# Mutating a nanobody against a TACK group peroxiredoxin

The target is a peroxiredoxin from the TACK group, possibly just one domain of it: MKQCEQERVAIIINSTSYDRVDYALTIASTSAALGKEVHVLFTYGAIHRLLKGKADEIGEETNPWIRETFTKQLEKGFPKISEKLINLKKFDGKIYACVAAMALHNIIKDELVDEVNNVTGIAAFLEAAEGASMTLYV

The starting nanobody, numbered sequentially rather than by an antibody scheme: QVQLVESGGGLVQAGGSLRLSCAASGSLSGILYMGWYRQAPGKERELVAAIFLGVSSTYYADSVKGRFTISRDNAKNTVYLQMNSLKPEDTAVYYCAAEDEVRLKIYWGQGTQVTVSS

Predicted structure:
């Protein structure tokens, strides 16, 4: 055998909720650390987690009974969403911002964190991630 | 099905201008946006500009904002990319694209080479 194929993982994040985005990025980072080719698309409201200075905010978008739990965990030094974005990039994970979501929220690329690799549409994302062994919608 | 035919690429000196055209045939029903992606050797394909067909909204990558203008001629079903103040960094194959959000499919043109000499 003269070739080794890397397993591909695709994750589409639609939720803005801190806990859902946090766990989706845990799956992404873990998959990348295990040597998988990881593609993550942030769309609709989730695009706000890619705004500079906004990734780690916990507010009304997050269920009130989980807010206190995550606030307390962050105070104990557990990794933040912003740190998980950096870590995913470190493992060569691909982070995509949805162009339709940016238009909907009047967001320009310069407002997004540096960890964003590409701006793309959903169909182009699905082509880039074609053949994924795992496709998750969050 | 949508078919896209690009034209207007070529060699131009830095600071010059080019106008790319993308003629669409077939039904545009379900198409969210038409736009231009580009790919330089050894780099990933990136969305450069997009025009949303249902609204007057446009998108520009930060690297081309203020220099490139996307526009549409509804009568000819054609989208244009006016590229001004071209830089060597704009050298790439430019692909017209139309994204169908109903069928979750993107249609690509064959690509047109843009080369900007210093």
């Amino acid at each position: 055998m003269k070739q080794c194929e890397q397993e591909r993982v695709a994750i589409i994040i639609n939720s803005t909720s801190y806990d859902r985005v946090d766990y989706a990025l845990t799956i992404a980072s873990t998959s990348a650390a295990l040597g998988k080719e990881v593609h993550v698309l942030f769309t609709y409201g989730a695009i706000h987690r890619l705004l500079k200075g906004k990734a780690d905010e916990i507010g009304e978008e997050t269920n009130p009974w989980i807010r206190e739990t995550f606030t307390k965990q962050l105070e104990k030094g557990f990794p933040k969403i912003s740190e998980k974005l950096i870590n995913l990039k470190k493992f060569d994970g691909k982070i995509y911002a949805c162009v339709a979501a940016m238009a909907l929220h009047n967001i320009i690329k310069d407002e997004l964190v540096d960890e964003v690799n590409n701006v793309t549409g959903i169909a182009a994302f699905l082509e880039a991630a074609e053949g994924a062994s795992m496709t998750l919608y969050v | 099905q949508v078919q896209l035919v690009e034209s207007g690429g070529g060699l131009v000196q830095a600071g010059g201008s080019l106008r790319l055209s993308c003629a669409a045939s077939g039904s545009l029903s379900g198409i969210l946006y038409m736009g231009w992606y580009r790919q330089a050797p050894g780099k990933e394909r990136e969305l450069v500009a997009a025009i949303f067909l249902g609204v007057s909204s446009t998108y520009y990558a930060d690297s081309v904002k203020g220099r490139f203008t996307i526009s549409r001629d509804n009568a000819k079903n054609t989208v244009y990319l006016q590229m001004n103040s071209l830089k060597p960094e704009d050298t790439a194959v430019y692909y017209c694209a139309a994204e169908d959000e109903v069928r979750l499919k993107i249609y690509w043109g064959q690509g047109t080479q843009v080369t900007v000499s210093s």

All structures and changes in binding here are predictions, not measurements.

## Trial 1: Tyr33Phe and Phe52Ile

The nanobody's Tyr33 (CDR1) packs against target Val99, while Phe52 (CDR2) covers target Val99, Ala100 and Ala103. Tyr33Phe with Phe52Ile is predicted to impair binding, so the starting design remains the baseline. The variant cannot be placed reliably on the target. Isoleucine may cover this hydrophobic patch less well than a flat ring, but either mutation could be responsible.

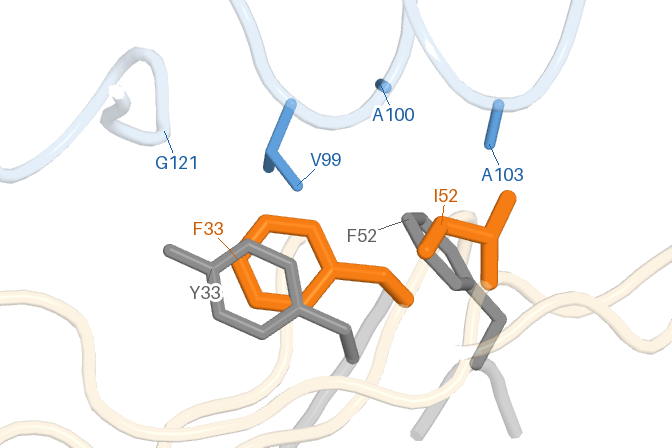
Phe52Ile and Tyr33Phe beside target Val99, Ala100 and Ala103, with old side chains in gray, new ones in orange and target residues in blue. Only one of the repeated predictions is pictured each time, with dashes for its possible hydrogen bonds; a bond that most other predictions lack is treated as absent in the text.

## Trial 2: Ile106Lys

Ile106 in CDR3 rests on target Ala123, Ala124 and Glu127. The calculation disfavors Ile106Lys and finds no dependable binding arrangement. Although lysine could in principle pair with Glu127, the two alanines probably suit a compact nonpolar partner better.

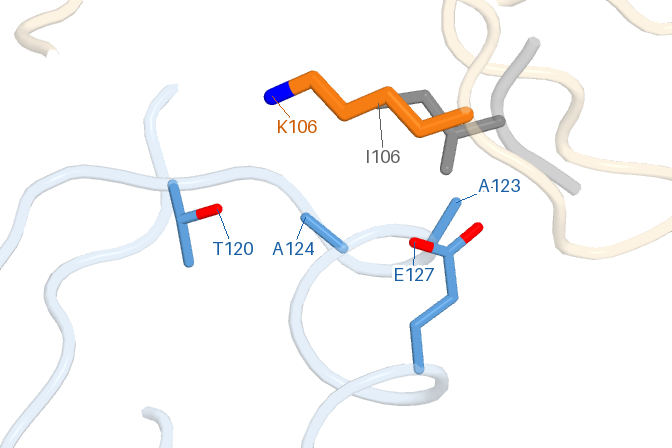
Ile106Lys with target Ala123, Ala124 and Glu127.

## Trial 3: Leu32Asp and Tyr33Trp

In CDR1, Leu32 only grazes target Ala100, and Tyr33 sits against target Val99. Leu32Asp with Tyr33Trp gives a large predicted gain and becomes the baseline.

Trp33 keeps the Val99 contact, while Asp32 has no consistent partner. In the framework, Tyr37 gains a hydrogen bond to target Thr120, and Glu44 loses its salt bridge to target Lys94. The larger indole may cover the valine better, though neither mutation is tested alone.

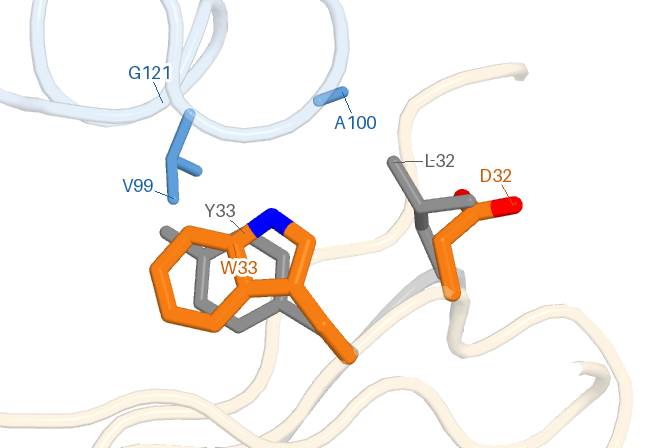
Tyr33Trp and Leu32Asp near target Val99, Ala100 and Gly121.

## Trial 4: Leu104Phe

Leu104 in CDR3 lies against target Ile122 and Leu126. With Leu104Phe, predicted binding is much weaker, and the baseline stands. The ring touches Ile122 but loses Leu126, suggesting that in this background it fits the patch less well than leucine.

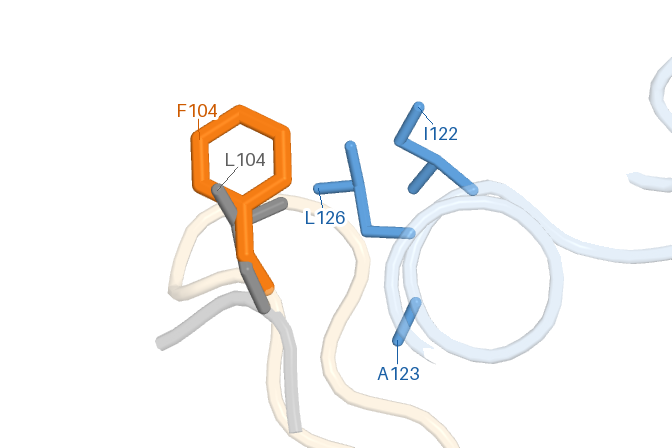
Leu104Phe with target Ile122, Ala123 and Leu126.

## Trial 5: Val55Thr, Ser57Tyr and Leu104Phe

In CDR2, Val55 makes no lasting contact and Ser57 just brushes target Ala103. Leu104 still meets target Ile122 and Leu126. The combination of Val55Thr, Ser57Tyr and Leu104Phe is favored by the calculation, and all three enter the baseline.

Tyr57 spreads over target Met102, Ala103, Asn106 and Ile107, and hydrogen-bonds to the Ile107 backbone. Thr55 has no steady partner, and Phe104 only skims target Ala123. Since Leu104Phe alone was disfavored, the tyrosine's new contacts are the likeliest explanation, although it is not separated from Val55Thr.

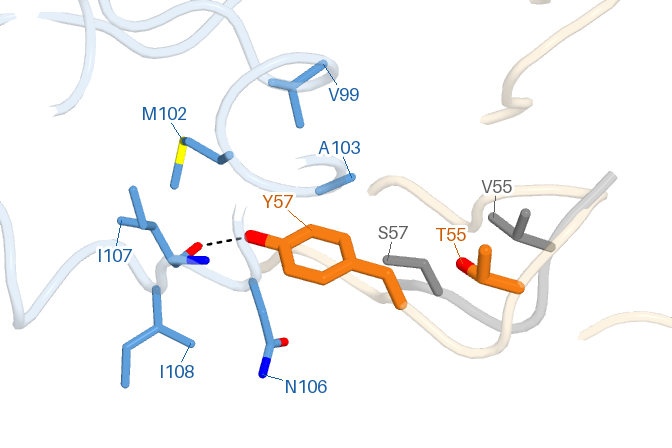
Ser57Tyr and Val55Thr near target Met102, Ala103, Asn106 and Ile107.

## Trial 6: Tyr57Lys and Ile106Ala

Tyr57 covers target Met102, Ala103, Asn106 and Ile107, while the nanobody's Ile106 contacts target Ala123, Ala124 and Glu127. Tyr57Lys with Ile106Ala brings a predicted loss and is dropped.

Lys57 hydrogen-bonds to target Asn106 and the Ala103 backbone but lacks the ring's packing. Ala106 hardly reaches target Ala123 and Glu127. The new hydrogen bonds apparently cannot make up for the nonpolar contact lost at the two sites.

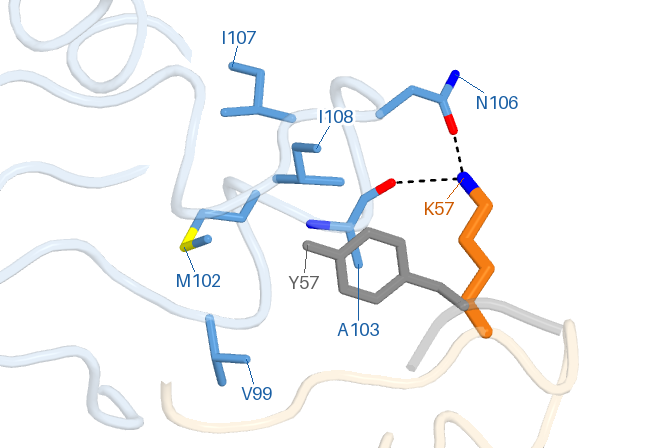
Tyr57Lys with target Met102, Ala103, Asn106 and Ile107.

## Trial 7: Phe52Met, Tyr59Phe and Glu99Met

Phe52 covers target Val99, Ala100 and Ala103, and Tyr59 (CDR2) contacts target Val99, Met102 and Val119. Glu99 (CDR3) lies against target Gly121 and Ala123 and hydrogen-bonds to the backbone of Ile122 and Ala123. Together, Phe52Met, Tyr59Phe and Glu99Met are strongly disfavored by the calculation.

No trustworthy complex emerges. Methionine cannot reproduce the glutamate's hydrogen bonds, a plausible cause, but a ring and a hydroxyl disappear too.

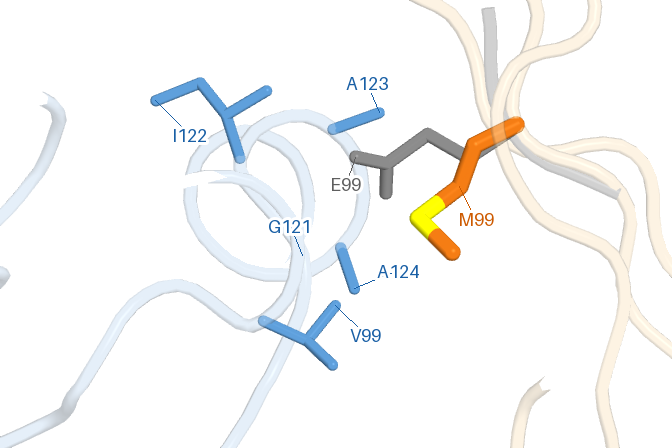
Glu99Met, with the variant overlaid on the earlier design's pose, beside target Gly121, Ile122 and Ala123.

## Trial 8: Tyr57Trp, Tyr59Val and Ile106Asn

Tyr57 lies along target Met102, Ala103, Asn106 and Ile107, Tyr59 on target Val99, Met102 and Val119, and Ile106 on target Ala123, Ala124 and Glu127. Tyr57Trp, Tyr59Val and Ile106Asn are jointly predicted to impair binding severely.

The variant's placement is uncertain. Enlarging one ring, removing another and making a nonpolar contact polar could each disturb the fit.

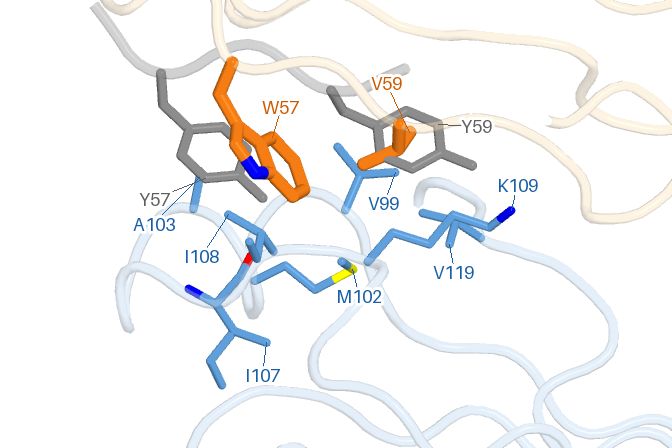
Tyr57Trp and Tyr59Val near target Val99, Met102, Ile107 and Val119.

## Trial 9: Glu101Val, Lys105Asp and Ile106Tyr

In CDR3, Glu101 lightly touches target Ala100, Lys105 grazes target Ala123, and Ile106 rests on target Ala123, Ala124 and Glu127. A large predicted loss follows from Glu101Val, Lys105Asp and Ile106Tyr.

Val101 and Asp105 find no steady partners, and Tyr106 contacts target Ile122 and Ala123. Framework Arg45 gains a salt bridge to target Glu127, but the nanobody's Glu99 loses its packing and its hydrogen bond to the target's Ile122 backbone. The loop seems to shift at the expense of that anchor.

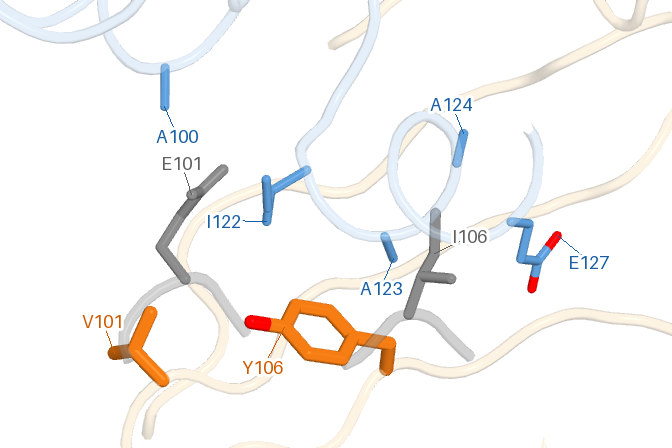
Ile106Tyr and Glu101Val near target Ile122, Ala123, Ala124 and Glu127.

## Trial 10: Val102Arg

Val102 in CDR3 has no consistent contact with the target. Predicted binding is stronger with Val102Arg, which joins the baseline. Arg102 has no stable partner either, so the contacts do not explain the gain. An effect on loop shape or overall charge is possible.

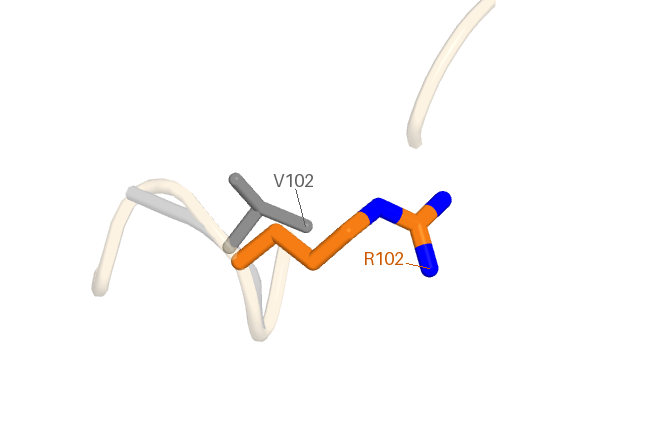
Val102Arg, with no target residue near enough to be drawn.

## Trial 11: Ser29Ala, Gly54Arg and Ser56Gly

Ser29 (CDR1), Gly54 and Ser56 (both CDR2) all lack steady target contacts. Ser29Ala, Gly54Arg and Ser56Gly together leave predicted binding about the same, and the baseline is kept. None of the new residues engages the target consistently.

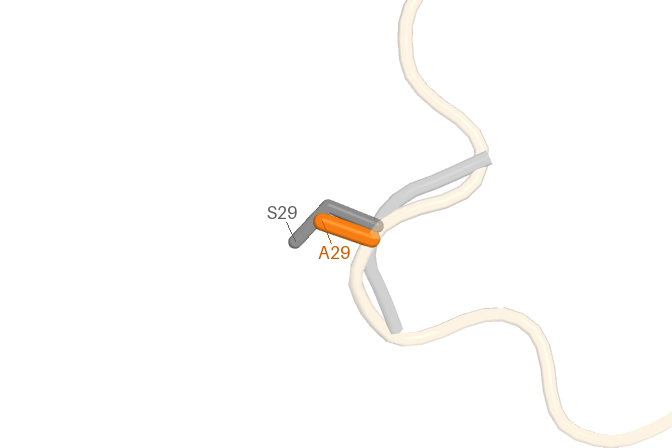
Ser29Ala, with no target residue within drawing range.

## Trial 12: Ser56Gly

Ser56, without a regular partner on the target, is now changed alone. The calculation is essentially indifferent to Ser56Gly, which is not retained. Glycine forms no lasting contact, and the serine hydroxyl appears dispensable.

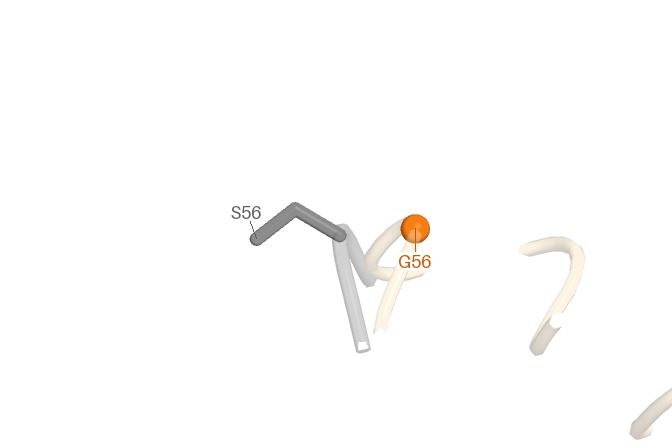
Ser56Gly, with no target residue close enough to show.

## Trial 13: Gly54Arg

Gly54 likewise has no steady contact. Gly54Arg alone gives no clear predicted gain or loss and is left out. Arg54 finds no partner, which suggests that extra positive charge is not helpful everywhere.

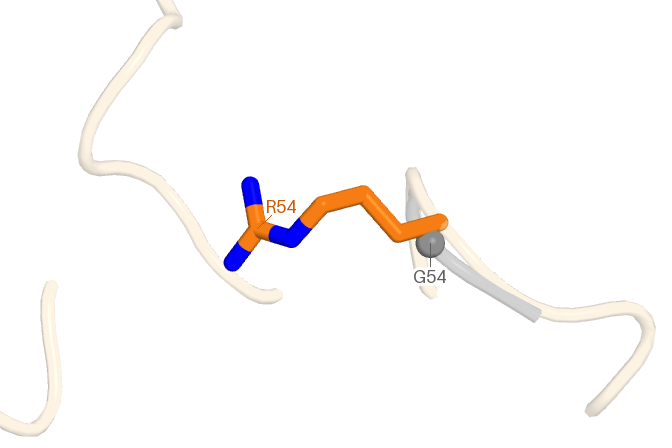
Gly54Arg, with no target residue near enough to appear.

## Trial 14: Phe52Leu, Tyr59Trp and Glu101Asp

Phe52 covers target Val99, Ala100 and Ala103, and Tyr59 meets target Val99, Met102 and Val119. In the current baseline, Glu101 lies against target Ile122. Predicted binding is far weaker with Phe52Leu, Tyr59Trp and Glu101Asp.

Leu52 retains only Ala103, Trp59 keeps Met102 and Val119, and Asp101 still touches Ile122. Both CDR2 positions thus let go of target Val99, a likely cost. Framework Tyr37 also loses a hydrogen bond to the target's Gly121 backbone, and Trp108 comes off target Ala124.

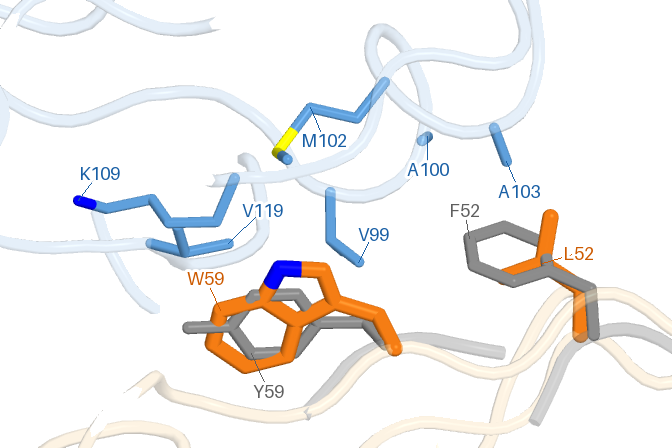
Tyr59Trp and Phe52Leu near target Val99, Met102, Ala103 and Val119.

## Trial 15: Trp33Arg, Phe52Tyr and Phe104Met

Trp33 and Phe52 both press on target Val99, with Phe52 also covering Ala100 and Ala103. Phe104 now contacts target Ile122 and Leu126. Trp33Arg, Phe52Tyr and Phe104Met produce a large predicted loss.

The variant has no reliable placement. Bringing a charge and a hydroxyl to the nonpolar surface around Val99 may be the problem, though Phe104Met could contribute.

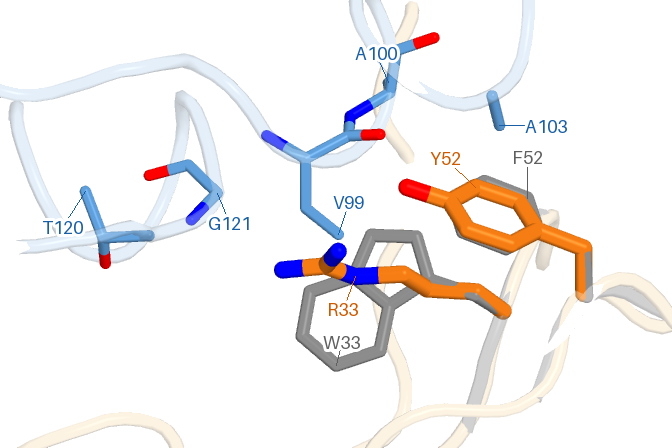
Phe52Tyr and Trp33Arg, with the variant overlaid on the earlier design's pose, beside target Val99, Ala100 and Ala103.

## The resulting design

The best design is the baseline from trial 10, carrying Leu32Asp, Tyr33Trp, Val55Thr, Ser57Tyr, Val102Arg and Leu104Phe. Its interface is confidently modelled, and its predicted binding is much stronger than at the start.

Final sequence: QVQLVESGGGLVQAGGSLRLSCAASGSLSGIDWMGWYRQAPGKERELVAAIFLGTSYTYYADSVKGRFTISRDNAKNTVYLQMNSLKPEDTAVYYCAAEDERRFKIYWGQGTQVTVSS

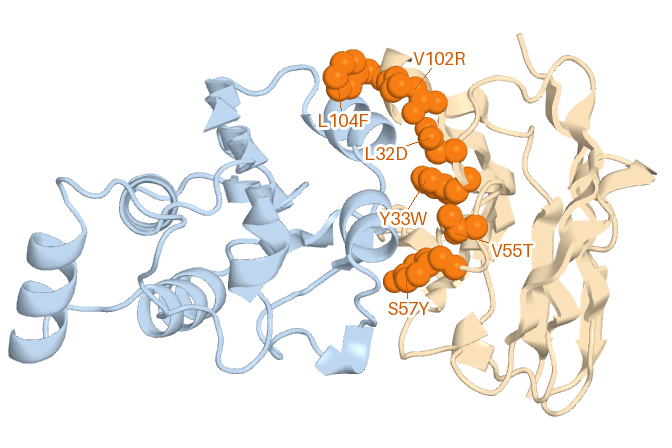
The final complex, with the target in pale blue, the nanobody in pale orange and side chains that differ from the start as orange spheres.

## What this target wants from a binder

The predictions favor broad hydrophobic cover around target Val99, supplied by the nanobody's Trp33, Leu47, Phe52 and Tyr59. Tyr57 extends it across target Met102 and Ala103 and adds a hydrogen bond to the Ile107 backbone.

Along target residues 120 to 127, they favor hydrogen bonding flanked by nonpolar packing. The nanobody's Glu99 bonds to the Ile122 and Ala123 backbone, Tyr37 to Thr120 and the Gly121 backbone, and Trp108 to Glu127. Position 106 appears to want a branched nonpolar side chain such as isoleucine. Position 104 meets target Ile122 and Leu126, though phenylalanine is not shown to improve on leucine there.

Modelled salt bridges join framework Glu44, Asp62 and Lys65 to target Lys94, Lys109 and Asp110, respectively, but no mutation tests them. Arg102 is favored for unclear reasons, while nanobody positions 29, 54 and 56 tolerate the changes tried.

The calculations argue against replacing Phe52, Tyr59 or Ile106, disturbing Glu99, or putting charges on the hydrophobic patches. Most of that evidence comes from combined mutations, so individual blame remains uncertain.